# Tuning a minibinder against RelE

The target is the addiction module toxin RelE.

Target sequence: MGEFQIVYSEGFSISLEQIIFQWENELGISQEKIQQFVTSIQRSLNLAAVFPQMYEEVSDIYHFNQPTYRIVIGKSYALFYRISEVKKEIYVGRIFQTKQFKVRF

Starting minibinder: MPELTPDEIIEELASDPRLREAFARLFDERKGGRLARILQSGREDSPEKVAAMNALLREARRALQ

Predicted complex (target, then binder):
Amino acid sequence: MGEFQIVYSEGFSISLEQIIFQWENELGISQEKIQQFVTSIQRSLNLAAVFPQMYEEVSDIYHFNQPTYRIVIGKSYALFYRISEVKKEIYVGRIFQTKQFKVRF
Amino acid sequence: MPELTPDEIIEELASDPRLREAFARLFDERKGGRLARILQSGREDSPEKVAAMNALLREARRALQ
Repeated sequence: MGEFQIVYSEGFSISLEQIIFQWENELGISQEKIQQFVTSIQRSLNLAAVFPQMYEEVSDIYHFNQPTYRIVIGKSYALFYRISEVKKEIYVGRIFQTKQFKVRF
Repeated sequence: MPELTPDEIIEELASDPRLREAFARLFDERKGGRLARILQSGREDSPEKVAAMNALLREARRALQ
């Protein structure tokens, strides 16, 4: 049994780029804090790749029609992922602020 | 005996399928409790989560003996 492979959606890439852009250009967030954020995402996803069902399943909360898991990153952000047992993949959705309630995968 | 770092724990679970399975089973037994809620946070390097992961890892190792 191998670990799951992490696959990033277009939505993840776009949302991460938008967050980093806002942090750098509007909020003055340091590169060190940006790197810590990216590192936290990587560690959380690496753990999900070895234990995919550890994090909270939240499809009912966000009104998704398939099992969807959420990882809270820091205090204010979260990301979604889905598990494919057949493909052995962790499919990573958007990063969003935890105060948001209408969020697409 | 020092606690493993988050990256070391991930590597242990990635490299040992029996340990990974034992860890997952012990997590399932505790689902809905305080330990599981701490483990389900995305704060991988918080002292509380690191301690909880190490405690469950030690128990998983004992279960394999």

All structures and effects on binding described here are computer predictions, not measurements.

## The binder's third helix and the loop after it

The first mutant changes the binder's Gln40 to Ala. In the starting design, this glutamine on helix 3 hydrogen bonds to the backbone of RelE's Met54. The mutation is predicted to impair binding. Alanine only grazes the target's Met54 and Tyr55, and a methyl group cannot form a hydrogen bond, so this mutant probably gives up a polar contact for little in return. The starting design remains the best design so far.

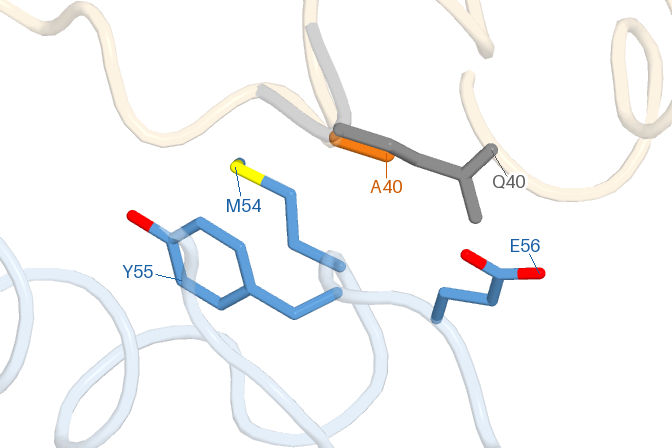
Gln40 to Ala, with the old side chain in gray, the new one in orange, and RelE's Met54, Tyr55 and Glu56 in blue. In every panel, a dashed line is a polar contact in that particular model; the discussion ignores those that don't recur across predictions.

Next come three binder mutations together: Leu13 to Ala, Gln40 to Gly and Glu44 to Pro. Leu13 rests on RelE's Val50, Gln40 makes the bond just described, and Glu44, in the loop, lies against the target's Arg43 and Ser44 while hydrogen bonding to Ser44 and Tyr55. Predicted binding is greatly reduced, and the binder can no longer be placed reliably. Lost hydrophobic bulk, lost hydrogen bonds and altered backbone flexibility could all contribute.

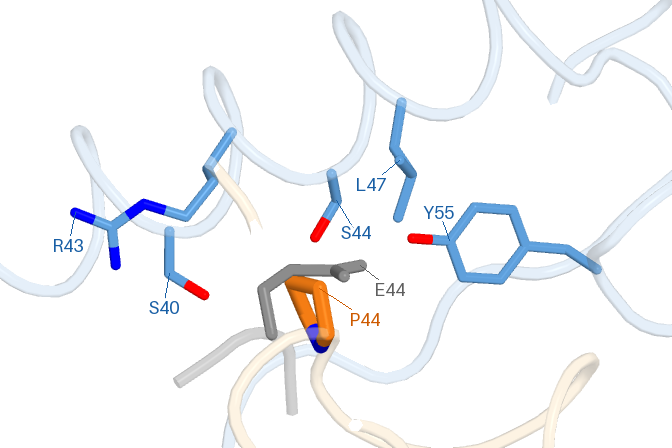
Glu44 to Pro beside RelE's Arg43, Ser44 and Tyr55.

Another mutant combines Glu44 to Gln in that loop with Ala14 to Phe and Arg20 to Met. The binder's Ala14 brushes RelE's Glu3 and Val50, and its Arg20 leans on Val50. The modelled interaction gets much weaker, with no dependable arrangement of the two proteins. Two charges disappear as a bulky ring arrives, and their effects cannot be separated.

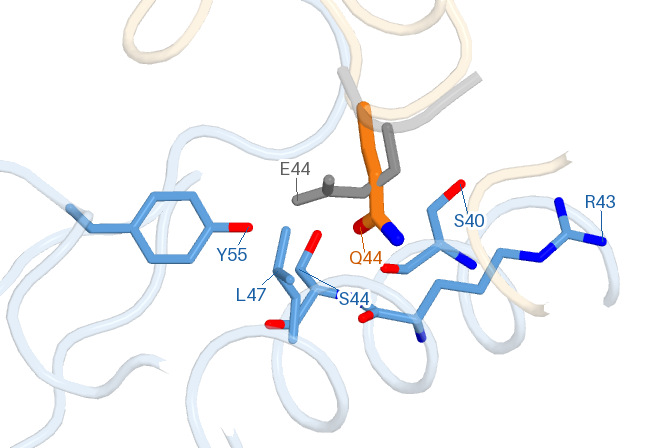
Glu44 to Gln, overlaid on the earlier design's pose, near RelE's Arg43, Ser44 and Tyr55.

## Around RelE's Leu47, Phe51 and Met54

On binder helix 2, Phe27 sits against the target's Phe51 and Met54. Changing Phe27 to Met lowers predicted affinity. Methionine keeps the Phe51 contact but loses Met54, and the binder's Gln40 loses its hydrogen bond. Other binder residues shift too: Leu13 moves from RelE's Val50 to Phe51, Arg20 also reaches Phe51, and Ile10 picks up RelE's Arg43. A flexible chain may hold this patch in register less well than a rigid ring.

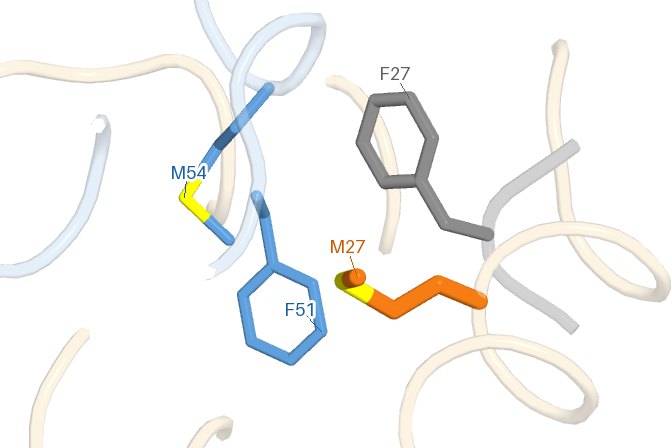
Phe27 to Met next to RelE's Phe51 and Met54.

The binder's Leu39, on helix 3, makes only glancing contact with RelE's Met54. With Leu39 to Val, predicted binding is sharply reduced, and the binder's position becomes uncertain. So light a contact does not explain the loss. Valine branches close to the backbone and suits helices less well than leucine, so the cause may lie in the binder's own fold.

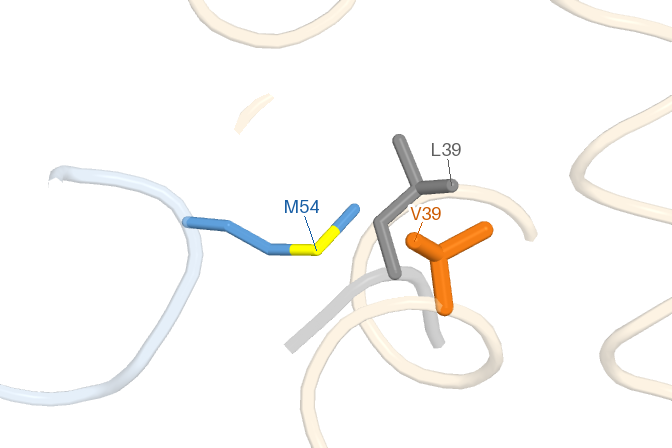
Leu39 to Val, shown with RelE's Met54.

The next mutant carries Ile10 to Thr, Phe27 to Arg and Met53 to Trp. In the original binder, Ile10 touches RelE's Asn46 and Leu47, Phe27 covers its Phe51 and Met54, and Met53 meets its Leu47. The set is predicted to impair binding severely, leaving no trustworthy model of the complex. Polar and charged groups are plausibly poor partners for this greasy surface, and tryptophan may be too large for the space.

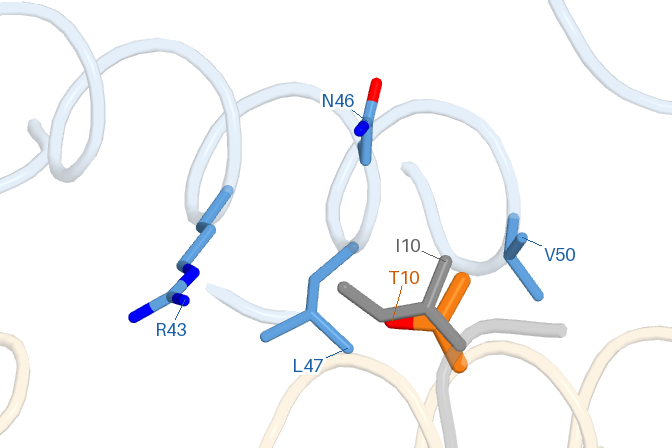
Ile10 to Thr among RelE's Arg43, Asn46, Leu47 and Val50.

Leu39 to Thr, Gly42 to Trp and Lys49 to Gly span the binder's loop and its flanking helices. Leu39 skims RelE's Met54, Gly42 pairs backbone to backbone with its Val72, and Lys49 hydrogen bonds to its Tyr55. Predicted affinity is far lower, and no clear binding mode emerges. Tryptophan may not tolerate the loop shape that glycine allows, while threonine and glycine could each loosen a helix.

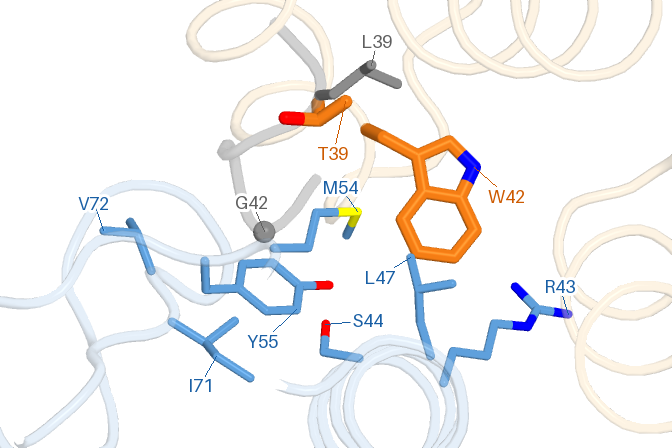
Gly42 to Trp and Leu39 to Thr, overlaid on the earlier design's pose, with RelE's Met54, Tyr55, Ile71 and Val72.

## The binder's first and fourth helices

Ala14 to Leu enlarges a helix 1 residue that only just reaches RelE's Glu3 and Val50. The modelled interaction gets weaker. Leucine does settle on Val50, and the binder gains contacts from Pro6 to the target's Arg43 and from Leu39 and Gln40 to its Met54. However, the binder's Leu13 loses Val50, suggesting that the new side chain displaces a useful neighbor. Added contacts need not mean a better fit.

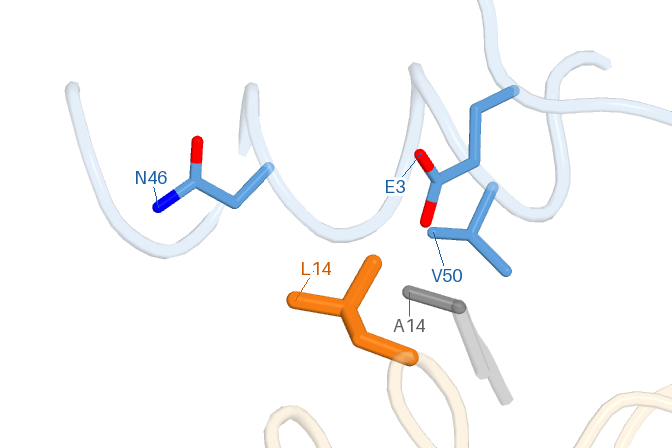
Ala14 to Leu near RelE's Glu3, Asn46 and Val50.

On helix 4, Met53 to Val alters the binder side chain that lies against RelE's Leu47. This single mutation is predicted to impair binding greatly, and the model cannot dock the binder with any certainty. Methionine's length is probably needed to reach Leu47 or to support the binder's helices, and short, branched valine would do either poorly.

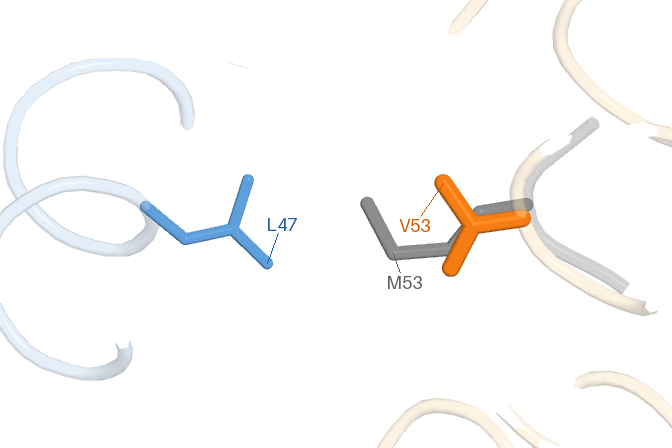
Met53 to Val, shown with RelE's Leu47.

Asp7 to Pro, Ile10 to Tyr and Leu56 to Phe are tried together. The binder's Asp7 forms a salt bridge with RelE's Arg43, Ile10 contacts the target's Asn46 and Leu47, and Leu56 has no consistent partner on RelE. Predicted binding is much reduced, with no reliable structure to inspect. Proline cannot keep the salt bridge, and the two larger rings may crowd the interface or the binder's interior.

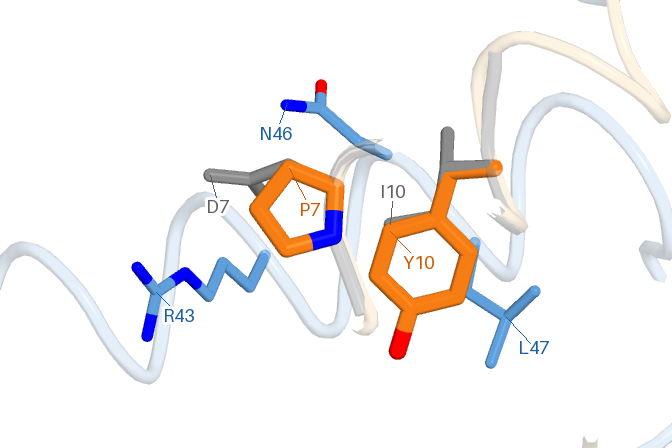
Ile10 to Tyr and Asp7 to Pro, overlaid on the earlier design's pose, by RelE's Arg43, Asn46 and Leu47.

Pro6 to Ala changes a residue early in binder helix 1 that makes no lasting contact with the target. Predicted binding is essentially unchanged. Alanine does not engage RelE either, which probably explains why the swap matters so little. The starting design is still the best design so far.

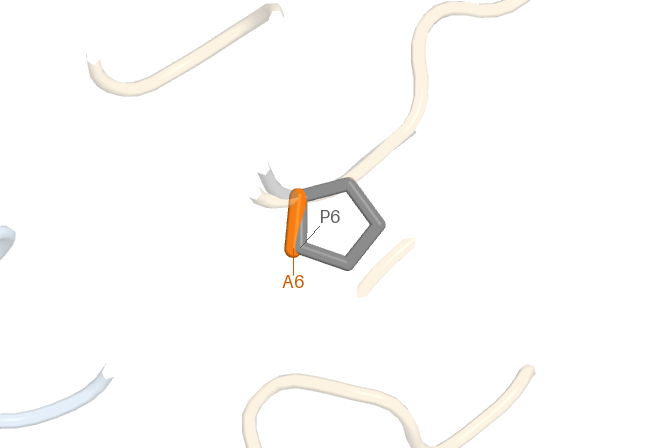
Pro6 to Ala on the binder, with no RelE residue close enough to draw.

## The binder's second helix and RelE's Phe51

Phe27 to Trp offers a larger aromatic ring where the binder meets RelE's Phe51 and Met54. Predicted affinity is lower. Tryptophan keeps both partners, and the binder's Leu39 now presses on Met54 too, so the contacts alone do not account for the result. Taken with the methionine mutant, it suggests that the site prefers phenylalanine's particular size and shape.

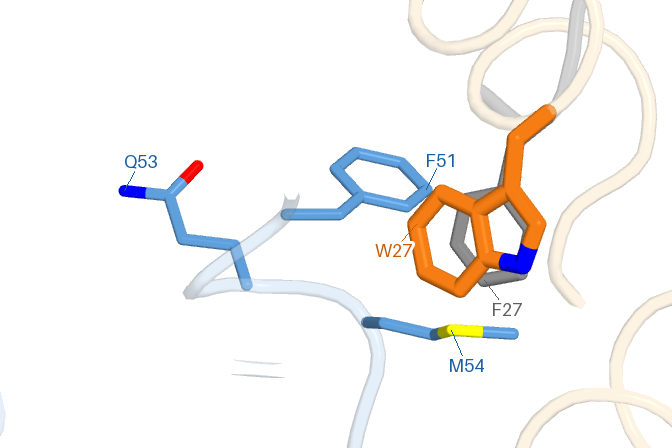
Phe27 to Trp beside RelE's Phe51, Gln53 and Met54.

The following mutant joins Asp7 to Pro, Arg20 to Glu and Phe27 to Leu. These binder positions supply, respectively, the salt bridge to RelE's Arg43, a contact with its Val50, and the ring against its Phe51 and Met54. The combination is predicted to impair binding. The binder adopts a different pose, with Glu20 against the target's Leu47 and Met54, Leu27 against its Asn46 and Val50, and Pro7 without a regular partner. The original residues may together help set the binder's orientation.

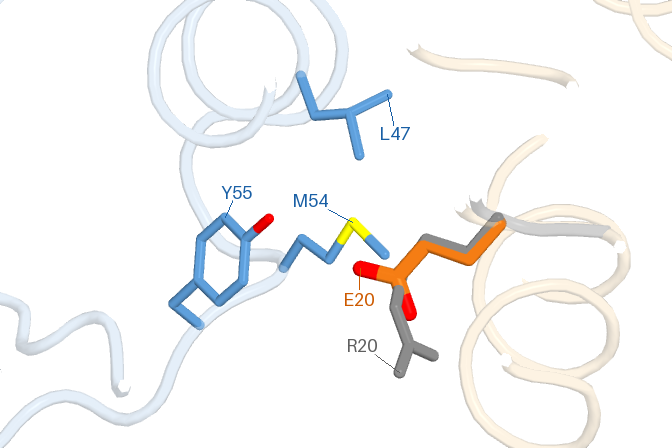
Arg20 to Glu, with the old binder overlaid on the new pose, near RelE's Leu47, Met54 and Tyr55.

Ala24 to Met lengthens a helix 2 side chain that already touches RelE's Phe51. Predicted binding is improved. Methionine keeps that partner, and the binder's Pro6 gains a contact with the target's Arg43. A longer, pliable hydrophobic chain probably covers the aromatic ring more fully than a methyl group can. This becomes the best design so far, and Met24 is carried forward.

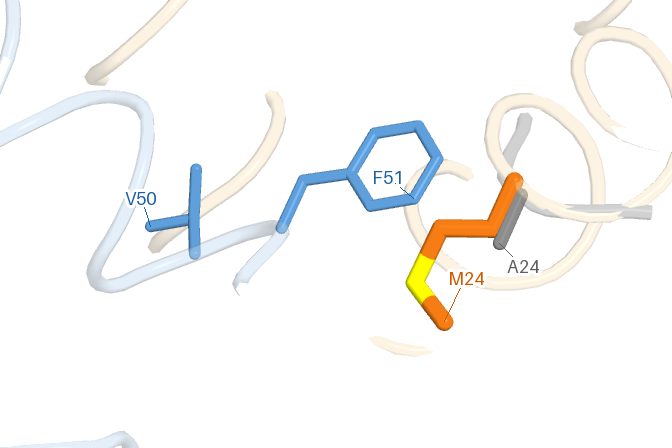
Ala24 to Met next to RelE's Val50 and Phe51.

## Around RelE's Ser44 and Tyr55, and the neighboring hydrophobic patch

On that background come Asp28 to Glu, Gln40 to Ala and Glu44 to Asp. The binder's Asp28 has no persistent target contact, Gln40 bonds to the backbone of RelE's Met54, and Glu44 touches the target's Arg43 and hydrogen bonds to its Ser44 and Tyr55. The modelled interaction gets much stronger. This is now the best design so far, and all three mutations are kept.

Glu28 still has no regular partner. Ala40 nestles against RelE's Tyr55 and makes a backbone hydrogen bond with its Glu56, while Asp44 both touches and hydrogen bonds to the target's Ser44 and Tyr55. Nearby, the binder's Leu39 settles on RelE's Met54, and the binder's Ser41 and Arg43 pair their backbones with that of Val72, on a target strand.

Shorter side chains at positions 40 and 44 may let this stretch draw close enough for the backbones to pair. No single mutation can take the credit, though. Gln40 to Ala alone reduces predicted binding in the starting design, so its effect may depend on its neighbors.

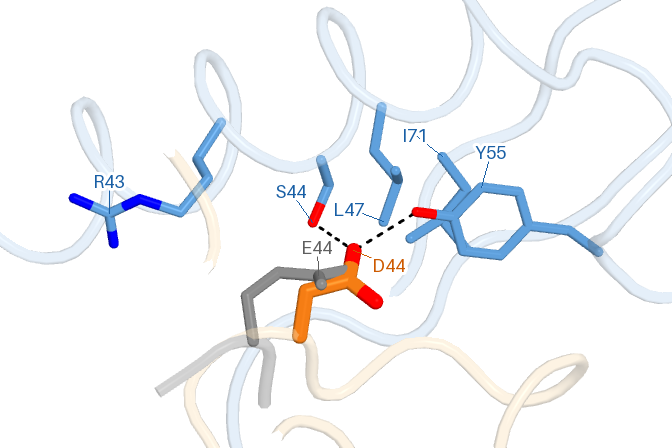
Glu44 to Asp among RelE's Arg43, Ser44, Leu47, Tyr55 and Ile71.

Leu13 to Lys, Met24 to Leu and Met53 to Gly alter the binder residues lying on RelE's Val50, Phe51 and Leu47, respectively. Predicted affinity is far lower than for the best design so far, and the complex has no well-defined geometry. A charge beside Val50 and a missing side chain beside Leu47 are both plausible causes. The milder change at position 24 cannot be judged separately.

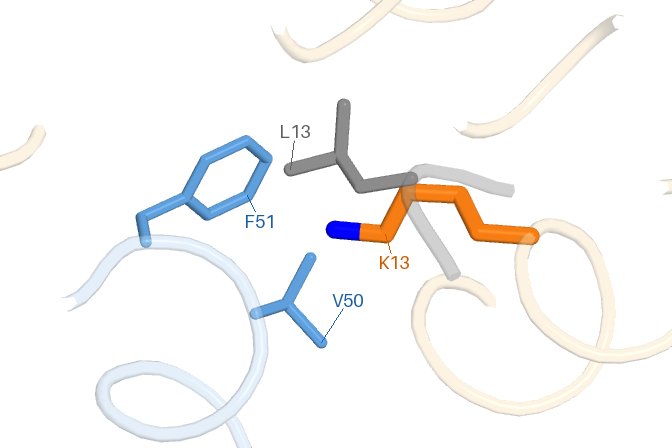
Leu13 to Lys near RelE's Val50 and Phe51.

Another mutant combines Ile10 to Leu, Asp44 to Glu and Lys49 to Ala. In the best design so far, Ile10 contacts RelE's Arg43, Asn46 and Leu47, Asp44 bonds to its Ser44 and Tyr55, and Lys49 lies along its Met54. These mutations are predicted to impair binding heavily, leaving the binder's placement unresolved. The longer glutamate may no longer fit the rearranged loop, while the other two changes could loosen packing nearby.

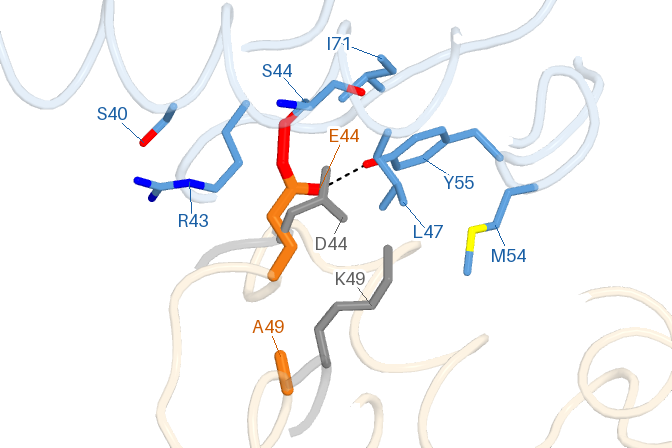
Asp44 to Glu and Lys49 to Ala, with RelE's Ser44, Leu47, Met54 and Tyr55.

Asp44 to Glu also appears alongside Phe27 to Gln and Arg61 to Ala. The binder's Asp44 holds RelE's Ser44 and Tyr55, Phe27 covers the target's Phe51 and Met54, and Arg61 on helix 4 has no stable contact across the interface. The modelled interaction gets far weaker, and no convincing pose is found. This fits a preference for aspartate in the loop, but putting a polar amide on the hydrophobic patch could equally be responsible.

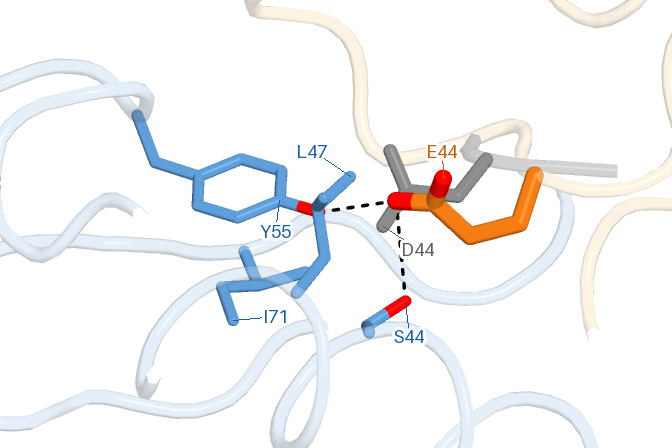
Asp44 to Glu beside RelE's Ser44, Leu47, Tyr55 and Ile71.

Phe27 to His, Arg43 to Lys and Asp45 to Met change the binder's ring over RelE's Phe51 and Met54 along with two loop residues. The binder's Arg43 rests on the target's Val72 and hydrogen bonds to the backbones of Val72 and Gly74. Its Asp45 bonds to RelE's Ser40 and forms a salt bridge with RelE's own Arg43. Predicted binding is greatly reduced, and the model is too uncertain to show new contacts. Methionine cannot replace the salt bridge, lysine may not reproduce arginine's contacts, and histidine is more polar than phenylalanine, so any of them could contribute.

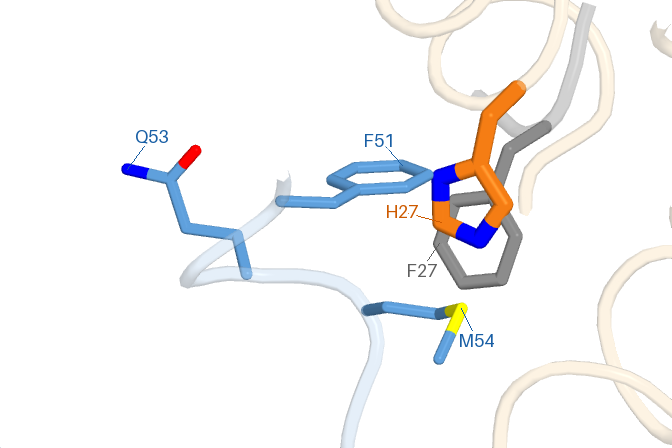
Phe27 to His next to RelE's Phe51, Gln53 and Met54.

## The whole interface

The best design overall carries Ala24 to Met, Asp28 to Glu, Gln40 to Ala and Glu44 to Asp. Its predicted binding is much stronger than that of the starting design, and its interface is modelled with confidence.

Final sequence: MPELTPDEIIEELASDPRLREAFMRLFEERKGGRLARILASGRDDSPEKVAAMNALLREARRALQ

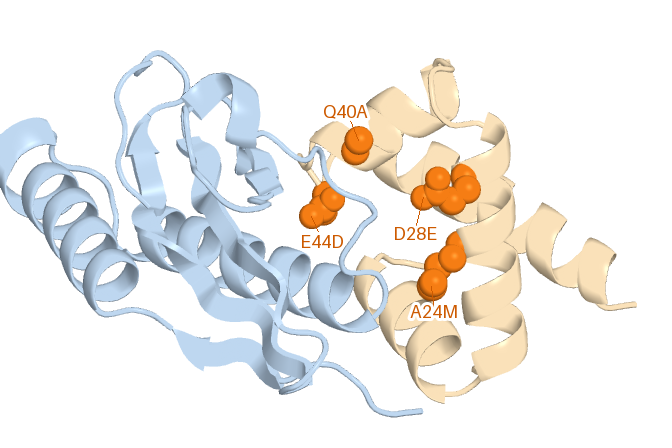
The final complex, with RelE in pale blue, the binder in pale orange, and side chains that differ from the start as orange spheres.

The predictions favor a binder that covers RelE's Leu47, Val50, Phe51 and Met54 with closely fitted hydrophobic side chains. Single mutations give the clearest guidance: phenylalanine over methionine or tryptophan at binder position 27, methionine over alanine at 24, and leucine at 39 and methionine at 53 over valine. The binder's Ile10, Leu13 and Phe23 complete this surface with help from Arg20 and Lys49, while position 14 does better as a small alanine.

Beside that patch, the predictions favor polar contacts and a close approach of the backbones. The binder's acidic Asp7 and Asp45 pair with RelE's Arg43, and its short Asp44 hydrogen bonds to the target's Ser44 and Tyr55. A small Ala40, together with the binder's Ser41 and Arg43, supplies backbone bonds to RelE's Glu56 and Val72. Support for these residues comes from modelled contacts and combined mutations, so they are best treated as a set.

The changes to avoid, by the same predictions, are short branched side chains at binder positions 39 and 53, extra bulk at 14 and 27, and combinations that put polar groups on the hydrophobic patch or strip the loop of its hydrogen bonds and salt bridge.